How does an antibody grip a greasy patch ringed with charges? This site on an SCP2 domain-containing protein from Chloroflexota mixes nonpolar side chains, mostly on helices, with acidic and basic ones. A binder must cover the former without stranding the latter away from water or a partner.

Target: MPVYQSAEQFYTVMKKVFEGVAQQPEHVDAFMHSNLVVRMNVTNPDAEILLDGRQPPLEVFFGPRPGRANIEIALSADLLHALWMGIESTRQAFFDGRIQTRGNLLKAMPLIEVFLAAERIYPSIARDHGLLDQS

Starting antibody Fv: VH: QVQLVQSGAEVKKPGSSVKVSCKASGYNIDRGPINWVRQAPGQGLEWIGQIIDFFNTTNYNAKFQGRVTITVDKSTTTAYMELSSLRSEDTAVYFCAGLTFSKNKYGKEYWGQGTTVTVSS VL: DIQMTQSPSSLSASVGDRVTITCKASQDVNNYLAWYQQKPGKAPKFLIYYASKRSWGVPDRFSGSGSGTDFTLTISSLQPEDFATYFCQQQDDIQITFGQGTKLEIK

Computed backbone of the complex, before any changes:
């Protein structure tokens, strides 16, 4: 069963996640000075998120958006959920091809702190939105 | 305090291998990249390869065509670069470098002191 | 591979001079262009990234400019410690490449 029933539900949760990430300046600061524009291409449901790291404050756009991204990342919403719940290993997901990327991965290094900041707050947000079994 | 400390100078014969270590104290080797760069006497800088352990990714300069292996030992916070089938033109100083982005230190790089490898007959 | 060509190969200048070093890439590098300073017997020092952004602790007399394939490092008023060899580097492609270097010597 998919974790997310619709792109609308996915975007609602992601907006909360990135609002919380933006309140962790020590973890987003590198990305906001990186000049990176990162597109996340999500499946199941189909969704797009654009992270704009060209200047403070952190800007995040939800839904299809034209324009060029320096890095593109593709993964399923179920995998993203599993990664941010700590159920799946990022290293393993890269190894077995469940995360696909386009662009020089050295450029993506500042994004790591953003994604780890999301991981720290995601479980409580997922619970609040009914995405977890009772624990 | 980040500090990259490399192994000592080596003298090698053609056809042998060398493995240079880079102890990256204070550097988050799980998340930060390690790059290897060399410089032959009187010459410019040449990129050898990189390891980005967080992405389980190692990239190599195609010029070295299967002669180089870059690894990380997370338990000792040490990166390694092994170059095989050595030739006299591999005589160079070999550097490791780490890149970090942290609060108030945007784009800061940390470099090892260099390891001189001499390949002579 | 993306070829990086620096100009000039060497130059002589005096303390206080404005100095300009250029770097031409064989194709668009989308501003993923860095500049390094290296003194003899030392590891390179990271100066400029993303064509124009100064790295940690780099004095503001160093500036980078340019886009696409043509990039420039400018030192606005040379200091004695600025005499070194300067390299450009591109990181747009996975195959990272350096320019051949520009040696800046005291006149």
């Amino acid at each position: 069963m998919p974790v997310y029933q619709s792109a609308e539900q996915f975007y609602t949760v992601m907006k909360k996640v990135f609002e919380g990430v933006a309140q962790q300046p020590e973890h987003v600061d590198a990305f906001m000075h990186s000049n990176l524009v990162v597109r996340m291409n999500v499946t199941n449901p189909d969704a797009e998120i654009l992270l704009d790291g060209r200047q403070p404050p952190l800007e995040v756009f939800f839904g299809p958006r034209p324009g060029r991204a320096n890095i593109e990342i593709a993964l399923s919403a179920d995998l993203l959920h599993a990664l941010w719940m700590g159920i799946e290993s990022t290293r393993q997901a890269f190894f077995d091809g469940r995360i696909q990327t386009r662009g020089n991965l050295l450029k993506a290094m500042p994004l790591i702190e953003v994604f780890l900041a999301a991981e720290r707050i995601y479980p409580s947000i997922a619970r609040d939105h009914g995405l977890l079994d009772q624990s | 305090q980040v500090q990259l400390v490399q192994s000592g100078a080596e003298v090698k014969k053609p056809g042998s291998s060398v493995k240079v270590s880079c102890k990256a104290s204070g550097y988050n080797i799980d998340r930060g990249p390690i790059n290897w760069v060399r410089q032959a006497p009187g010459q410019g800088l040449e990129w050898i390869g990189q390891i980005i352990d967080f992405f389980n990714t190692t990239n190599y300069n195609a010029k070295f065509q299967g002669r180089v292996t870059i690894t990380v030992d997370k338990s000792t916070t040490t990166a390694y670069m092994e170059l095989s089938s050595l030739r006299s033109e591999d005589t160079a100083v070999y550097f490791c470098a780490g890149l970090t982005f942290s609060k108030n230190k945007y784009g800061k790089e940390y470099w090892g002191q260099g390891t001189t490898v001499t390949v002579s007959s | 591979d993306i070829q990086m060509t620096q100009s000039p190969s060497s130059l002589s200048a005096s303390v206080g001079d404005r100095v300009t070093i250029t770097c031409k890439a064989s194709q668009d590098v989308n501003n993923y262009l860095a500049w390094y300073q290296q003194k003899p017997g030392k590891a390179p020092k990271f100066l400029i990234y993303y064509a124009s952004k100064r790295s940690w602790g780099v004095p503001d007399r160093f500036s980078g400019s340019g886009s696409g394939t043509d990039f420039t490092l400018t030192i606005s008023s040379l200091q004695p410690e600025d005499f070194a060899t300067y390299f450009c580097q591109q990181q747009d492609d996975i195959q990272i490449t350096f320019g051949q270097g520009t040696k800046l010597e005291i006149k």

All structures and outcomes here are computed predictions, untested by experiment. Antibody residues carry H: or L: for the heavy or light chain, target residues have no prefix, and numbering is sequential along each chain. Each mutant is built on and compared with the incumbent, the best design so far.

## Another kind of ring

What happens with H:F55H? It is predicted to destabilize the complex severely, so the starting design stays. In CDR-H2, H:F55 lies against F94, L105, A108, M109 and I112, whereas the mutant cannot be placed reliably. Histidine is probably too small and polar for these nonpolar surroundings.

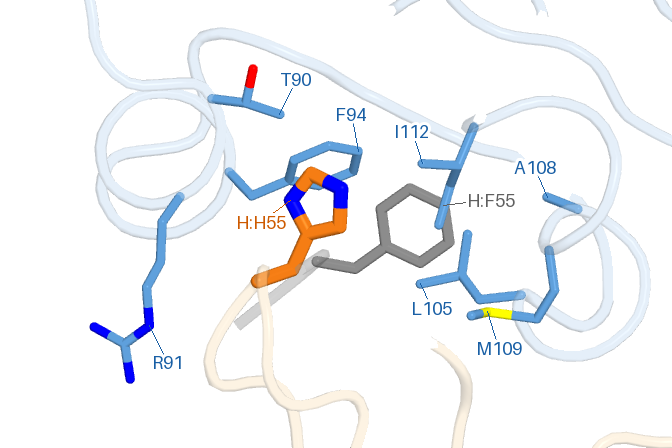
H:F55H laid onto the earlier pose, with the old side chain gray, the new one orange, and target residues including F94, L105 and I112 blue. Dashes in these pictures mark polar contacts in a single prediction; only those that persist from model to model count as bonds in the text.

## Two polar groups in CDR-H2

How does H:D53L+H:N56G+L:I94V fare? This mutant is predicted to boost binding and becomes the incumbent. H:D53 gives up a salt bridge to R91, and H:N56 loses a hydrogen bond to R91 and packing against R91 and F95. Their replacements only graze R91, while L:V94 brushes N104 as isoleucine does. These contacts do not explain the gain.

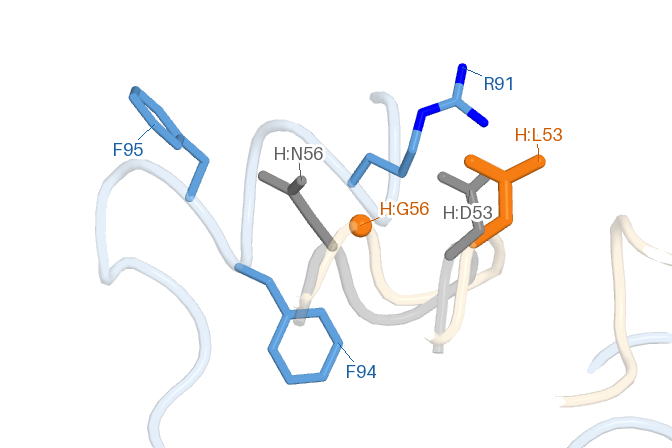
H:D53L+H:N56G beside R91, F94 and F95.

## Asparagine in, asparagine out

What should we expect from H:G56N+L:N30S? The pair is predicted to be helpful, and both substitutions are kept. The restored H:N56 rests against R91 and F95. L:S30 trades a faint contact with R68 for a hydrogen bond to N35, and L:Y32 gains hydrogen bonds to the S34 and N35 backbone. These additions may outweigh losses elsewhere, including the L:D93 bond to N104, but neither substitution can take sole credit.

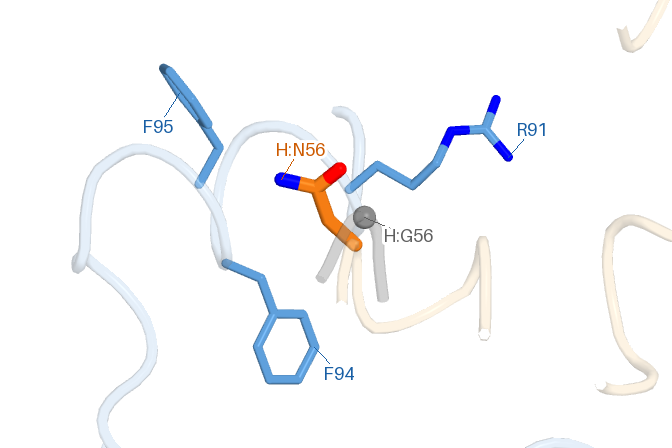
H:G56N beside R91, F94 and F95.

## Amides in CDR-H3

Does H:S102N+H:Y106N suit the edge of the site? It is predicted to diminish binding and is dropped. H:Y106 covers D29, A30 and H33, where asparagine makes no lasting contact. H:N102 just reaches E26, which seems poor compensation for losing a broad ring.

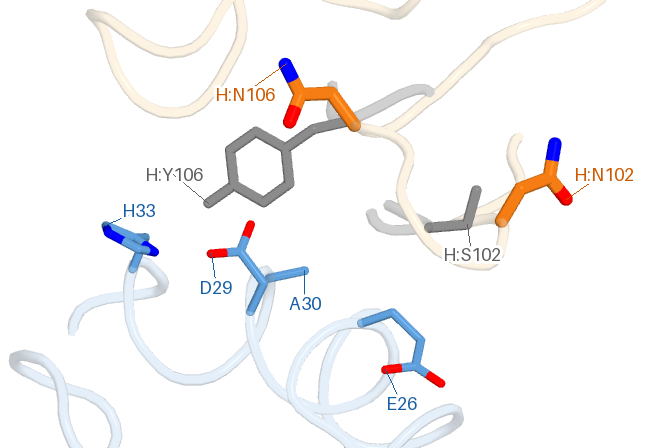
H:S102N+H:Y106N with E26, D29, A30 and H33.

## Basic side chains

Where does H:K103R+L:Y32H+L:Y50K take us? The trio is predicted to be very harmful, and the incumbent stands. Beforehand, H:K103 touches E26, L:Y50 lies against H33 and S34, and L:Y32 meets K107 while bonding to the S34 and N35 backbone. The mutant has no dependable pose. Losing both tyrosines is a plausible cause, though added positive charge could also matter.

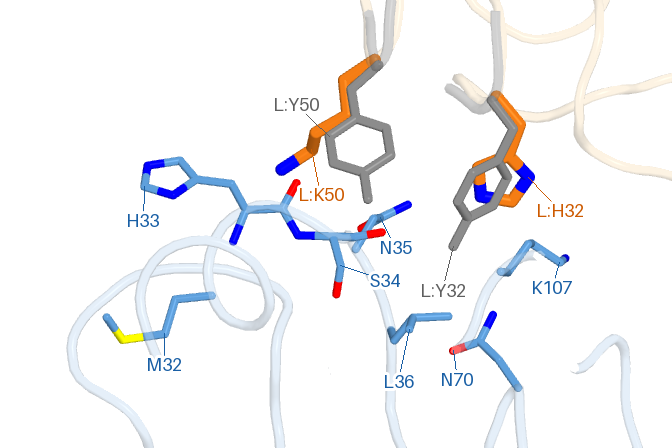
L:Y32H+L:Y50K superimposed on the earlier pose near H33, S34, N35 and K107.

## The proline in CDR-H1

What does H:P33A do alone? It is predicted to stabilize the complex and is carried forward. Alanine contacts M109 just as proline does, while H:K103 gains H27 and H:Y106 loses A30. Removing the proline ring may let the loops settle differently, but the contacts offer no clear explanation.

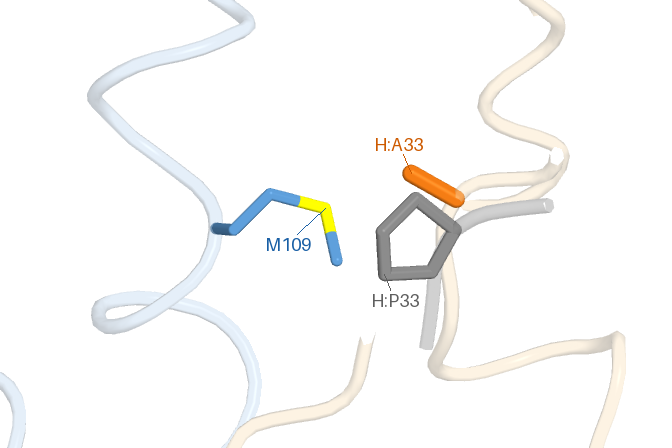
H:P33A next to M109.

## A proline for CDR-H3

And if proline enters elsewhere, as H:K103P? This is predicted to be harmless but no improvement, so lysine stays. Proline keeps the H27 contact and exchanges E26 for E113. Meanwhile H:R31 loses its salt bridge to E113, suggesting that this charge pair is dispensable or readily offset.

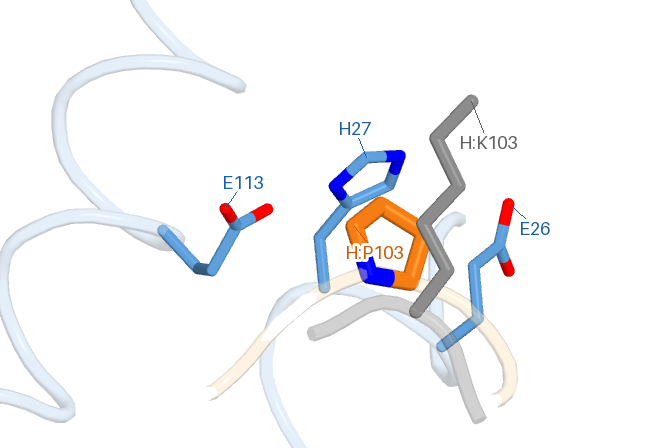
H:K103P among E26, H27 and E113.

## Three neighbours in CDR-H2

How does the site respond to H:L53M+H:F54Q+H:F55N? The set is predicted to diminish binding sharply and is discarded. In the incumbent, H:L53 makes a backbone hydrogen bond to R91, H:F54 meets T90, I112 and F115, and H:F55 meets F94, L105, A108 and I112. No reliable arrangement emerges for the mutant, probably because amides favor water and cannot cover this patch as rings do.

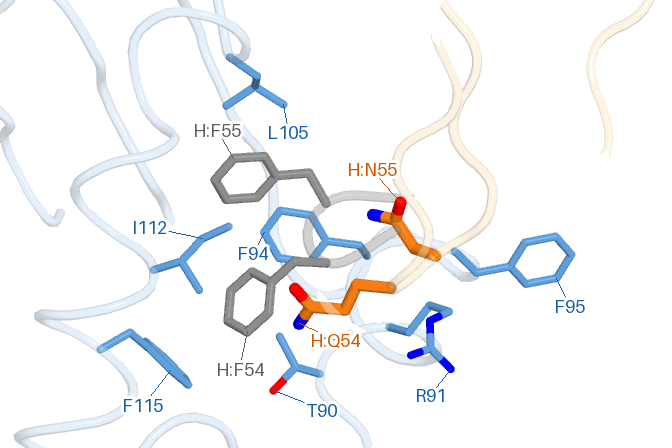
H:F54Q+H:F55N overlaid on the earlier pose with T90, F94, L105, I112 and F115.

## Across the heavy loops

What follows from H:R31E+H:F54R+H:F101G? Together they are predicted to destabilize the complex greatly, and none is kept. H:R31 pairs with E113, H:F54 sits against I112 and F115, and H:F101 covers A30, M109 and P110. Without a trustworthy mutant pose we can only infer causes: glutamate may repel E113, arginine brings charge to a nonpolar patch, and glycine leaves a gap.

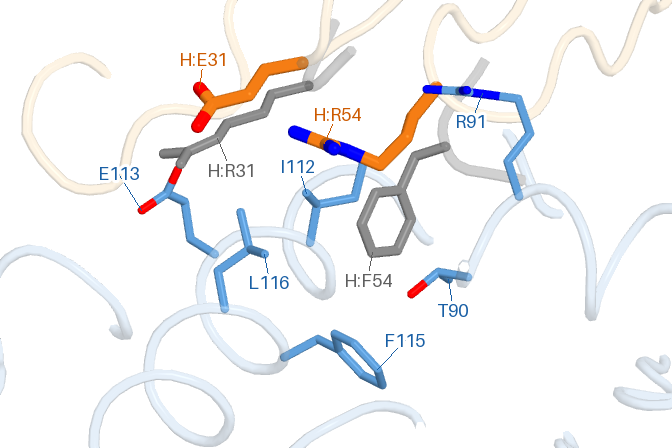
H:R31E+H:F54R placed on the earlier pose near T90, I112, E113 and F115.

## Larger side chains at the rim

Does H:D30E+H:N56Y+H:S102Y shift the balance? It is predicted to be neutral, leaving the incumbent in place. H:Y56 touches R91 and F95 as asparagine does, H:E30 lacks the aspartate's salt bridge to R91, and H:Y102 finds no steady partner. New packing elsewhere, including H:L53 against R91, may offset the losses.

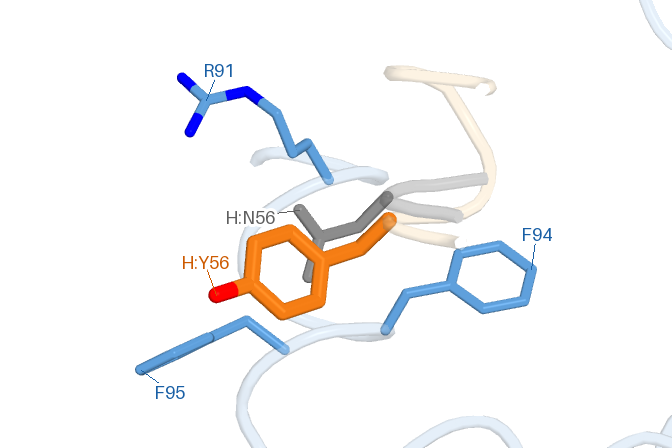
H:N56Y beside R91, F94 and F95.

## Tyrosine and glutamine

What about H:R31Y+L:V94Q? This pair is predicted to be harmful and is set aside. Tyrosine retains arginine's packing against I112 and L116 but not its salt bridge to E113. L:Q94 still only skims N104, while nearby L:D92 loses a backbone hydrogen bond to N104 and L:I96 loses contact with L106. Either substitution could be responsible.

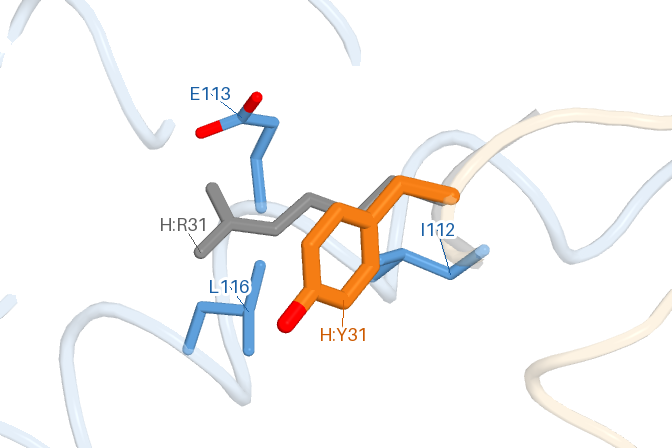
H:R31Y with I112, E113 and L116.

## Phenylalanine in CDR-H1

How does H:R31F behave by itself? It is predicted to diminish binding drastically, so arginine remains. H:R31 reaches I112, L116 and E113, although it sits near the like charge of R120; the mutant yields no credible pose. Here the substitution is isolated, and a rigid, broad ring may fit poorly where a flexible chain can adapt.

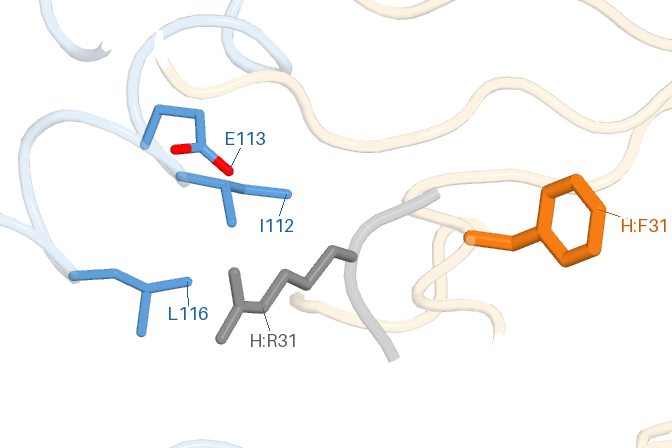
H:R31F set onto the earlier pose beside I112, E113 and L116.

## Redistributing the rings

What is the effect of H:D30Y+H:F55I+H:L99F? This mutant is predicted to be severely harmful, and the incumbent holds. Before the change, H:D30 forms a salt bridge with R91, H:F55 nestles among F94, L105, A108 and I112, and H:L99 grazes M109. The mutant's position on the target is uncertain. Isoleucine is nonpolar but may not fill the space of the H:F55 ring, and the two new rings could also crowd their neighbours.

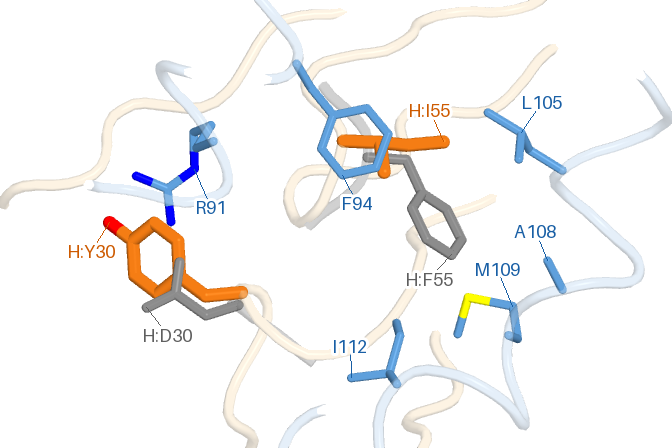
H:D30Y+H:F55I laid over the earlier pose near R91, F94, L105 and I112.

## Nonpolar residues in both chains

What comes of H:R31I+L:R54L+L:Q91F? The combination is predicted to boost binding greatly and becomes the incumbent. H:I31 keeps I112 but gives up L116 and the E113 salt bridge, along with the charge near R120. L:F91 exchanges contact with L106 for packing against K107 and a backbone hydrogen bond to N104. Neither L:R54 nor L:L54 steadily touches the target. Elsewhere, H:T57 gains L105 and H:Y106 gains H33. Compact isoleucine may fit where rings do not, but the three contributions cannot be separated.

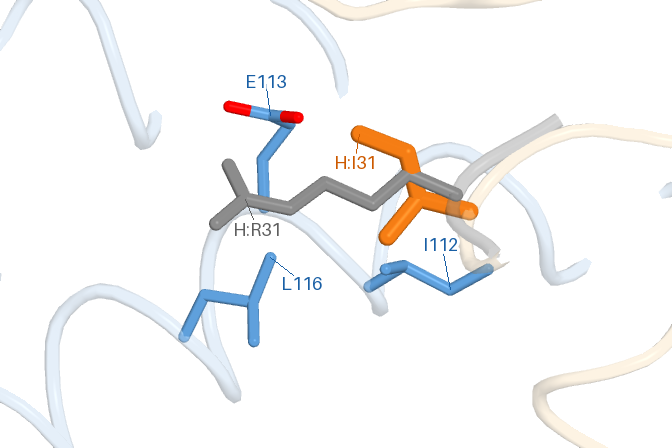
H:R31I beside I112, E113 and L116.

## What this target wants

Which design comes out on top? It is this last mutant, predicted to bind far better than the starting antibody, from which it differs by H:R31I+H:P33A+H:D53L+L:N30S+L:R54L+L:Q91F+L:I94V.

Final design: VH: QVQLVQSGAEVKKPGSSVKVSCKASGYNIDIGAINWVRQAPGQGLEWIGQIILFFNTTNYNAKFQGRVTITVDKSTTTAYMELSSLRSEDTAVYFCAGLTFSKNKYGKEYWGQGTTVTVSS VL: DIQMTQSPSSLSASVGDRVTITCKASQDVSNYLAWYQQKPGKAPKFLIYYASKLSWGVPDRFSGSGSGTDFTLTISSLQPEDFATYFCQQFDDVQITFGQGTKLEIK

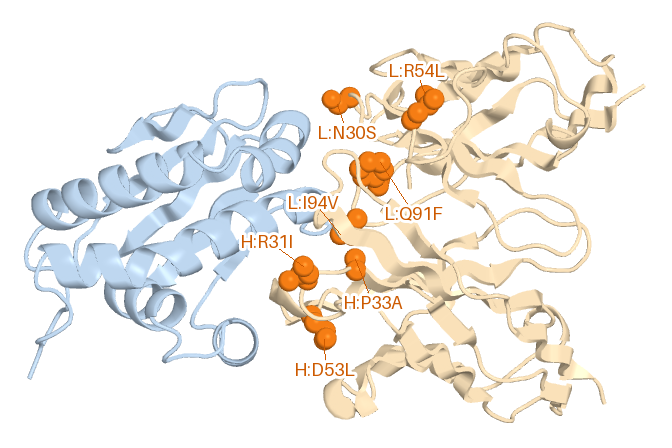
The whole final complex, with the target pale blue, the binder pale orange, and the side chains that differ from the start as orange spheres.

The predictions favor an aromatic core: H:F54 and H:F55 over the patch around F94, L105, I112 and F115, with H:F101 against M109 and P110. Only H:F55 is tested alone, but every mutant that replaces any of these rings fares far worse. Beside them, the favored side chains are compact and nonpolar, with H:A33 on M109 and H:I31 on I112, though the isoleucine shares its credit with two other substitutions.

At the rim, the predictions favor keeping the tyrosines H:Y106, L:Y32 and L:Y50 along H33 to N35. The best design also bonds L:S30 to N35 and meets K107 with both the ring of L:F91 and the charge of L:D92. Either asparagine or tyrosine appears to serve at H:56, and the salt bridges to R91 and E113 seem expendable. The changes to avoid, by these predictions, are polar or smaller replacements for the core phenylalanines, loss of the rim tyrosines, and an aromatic ring at H:31.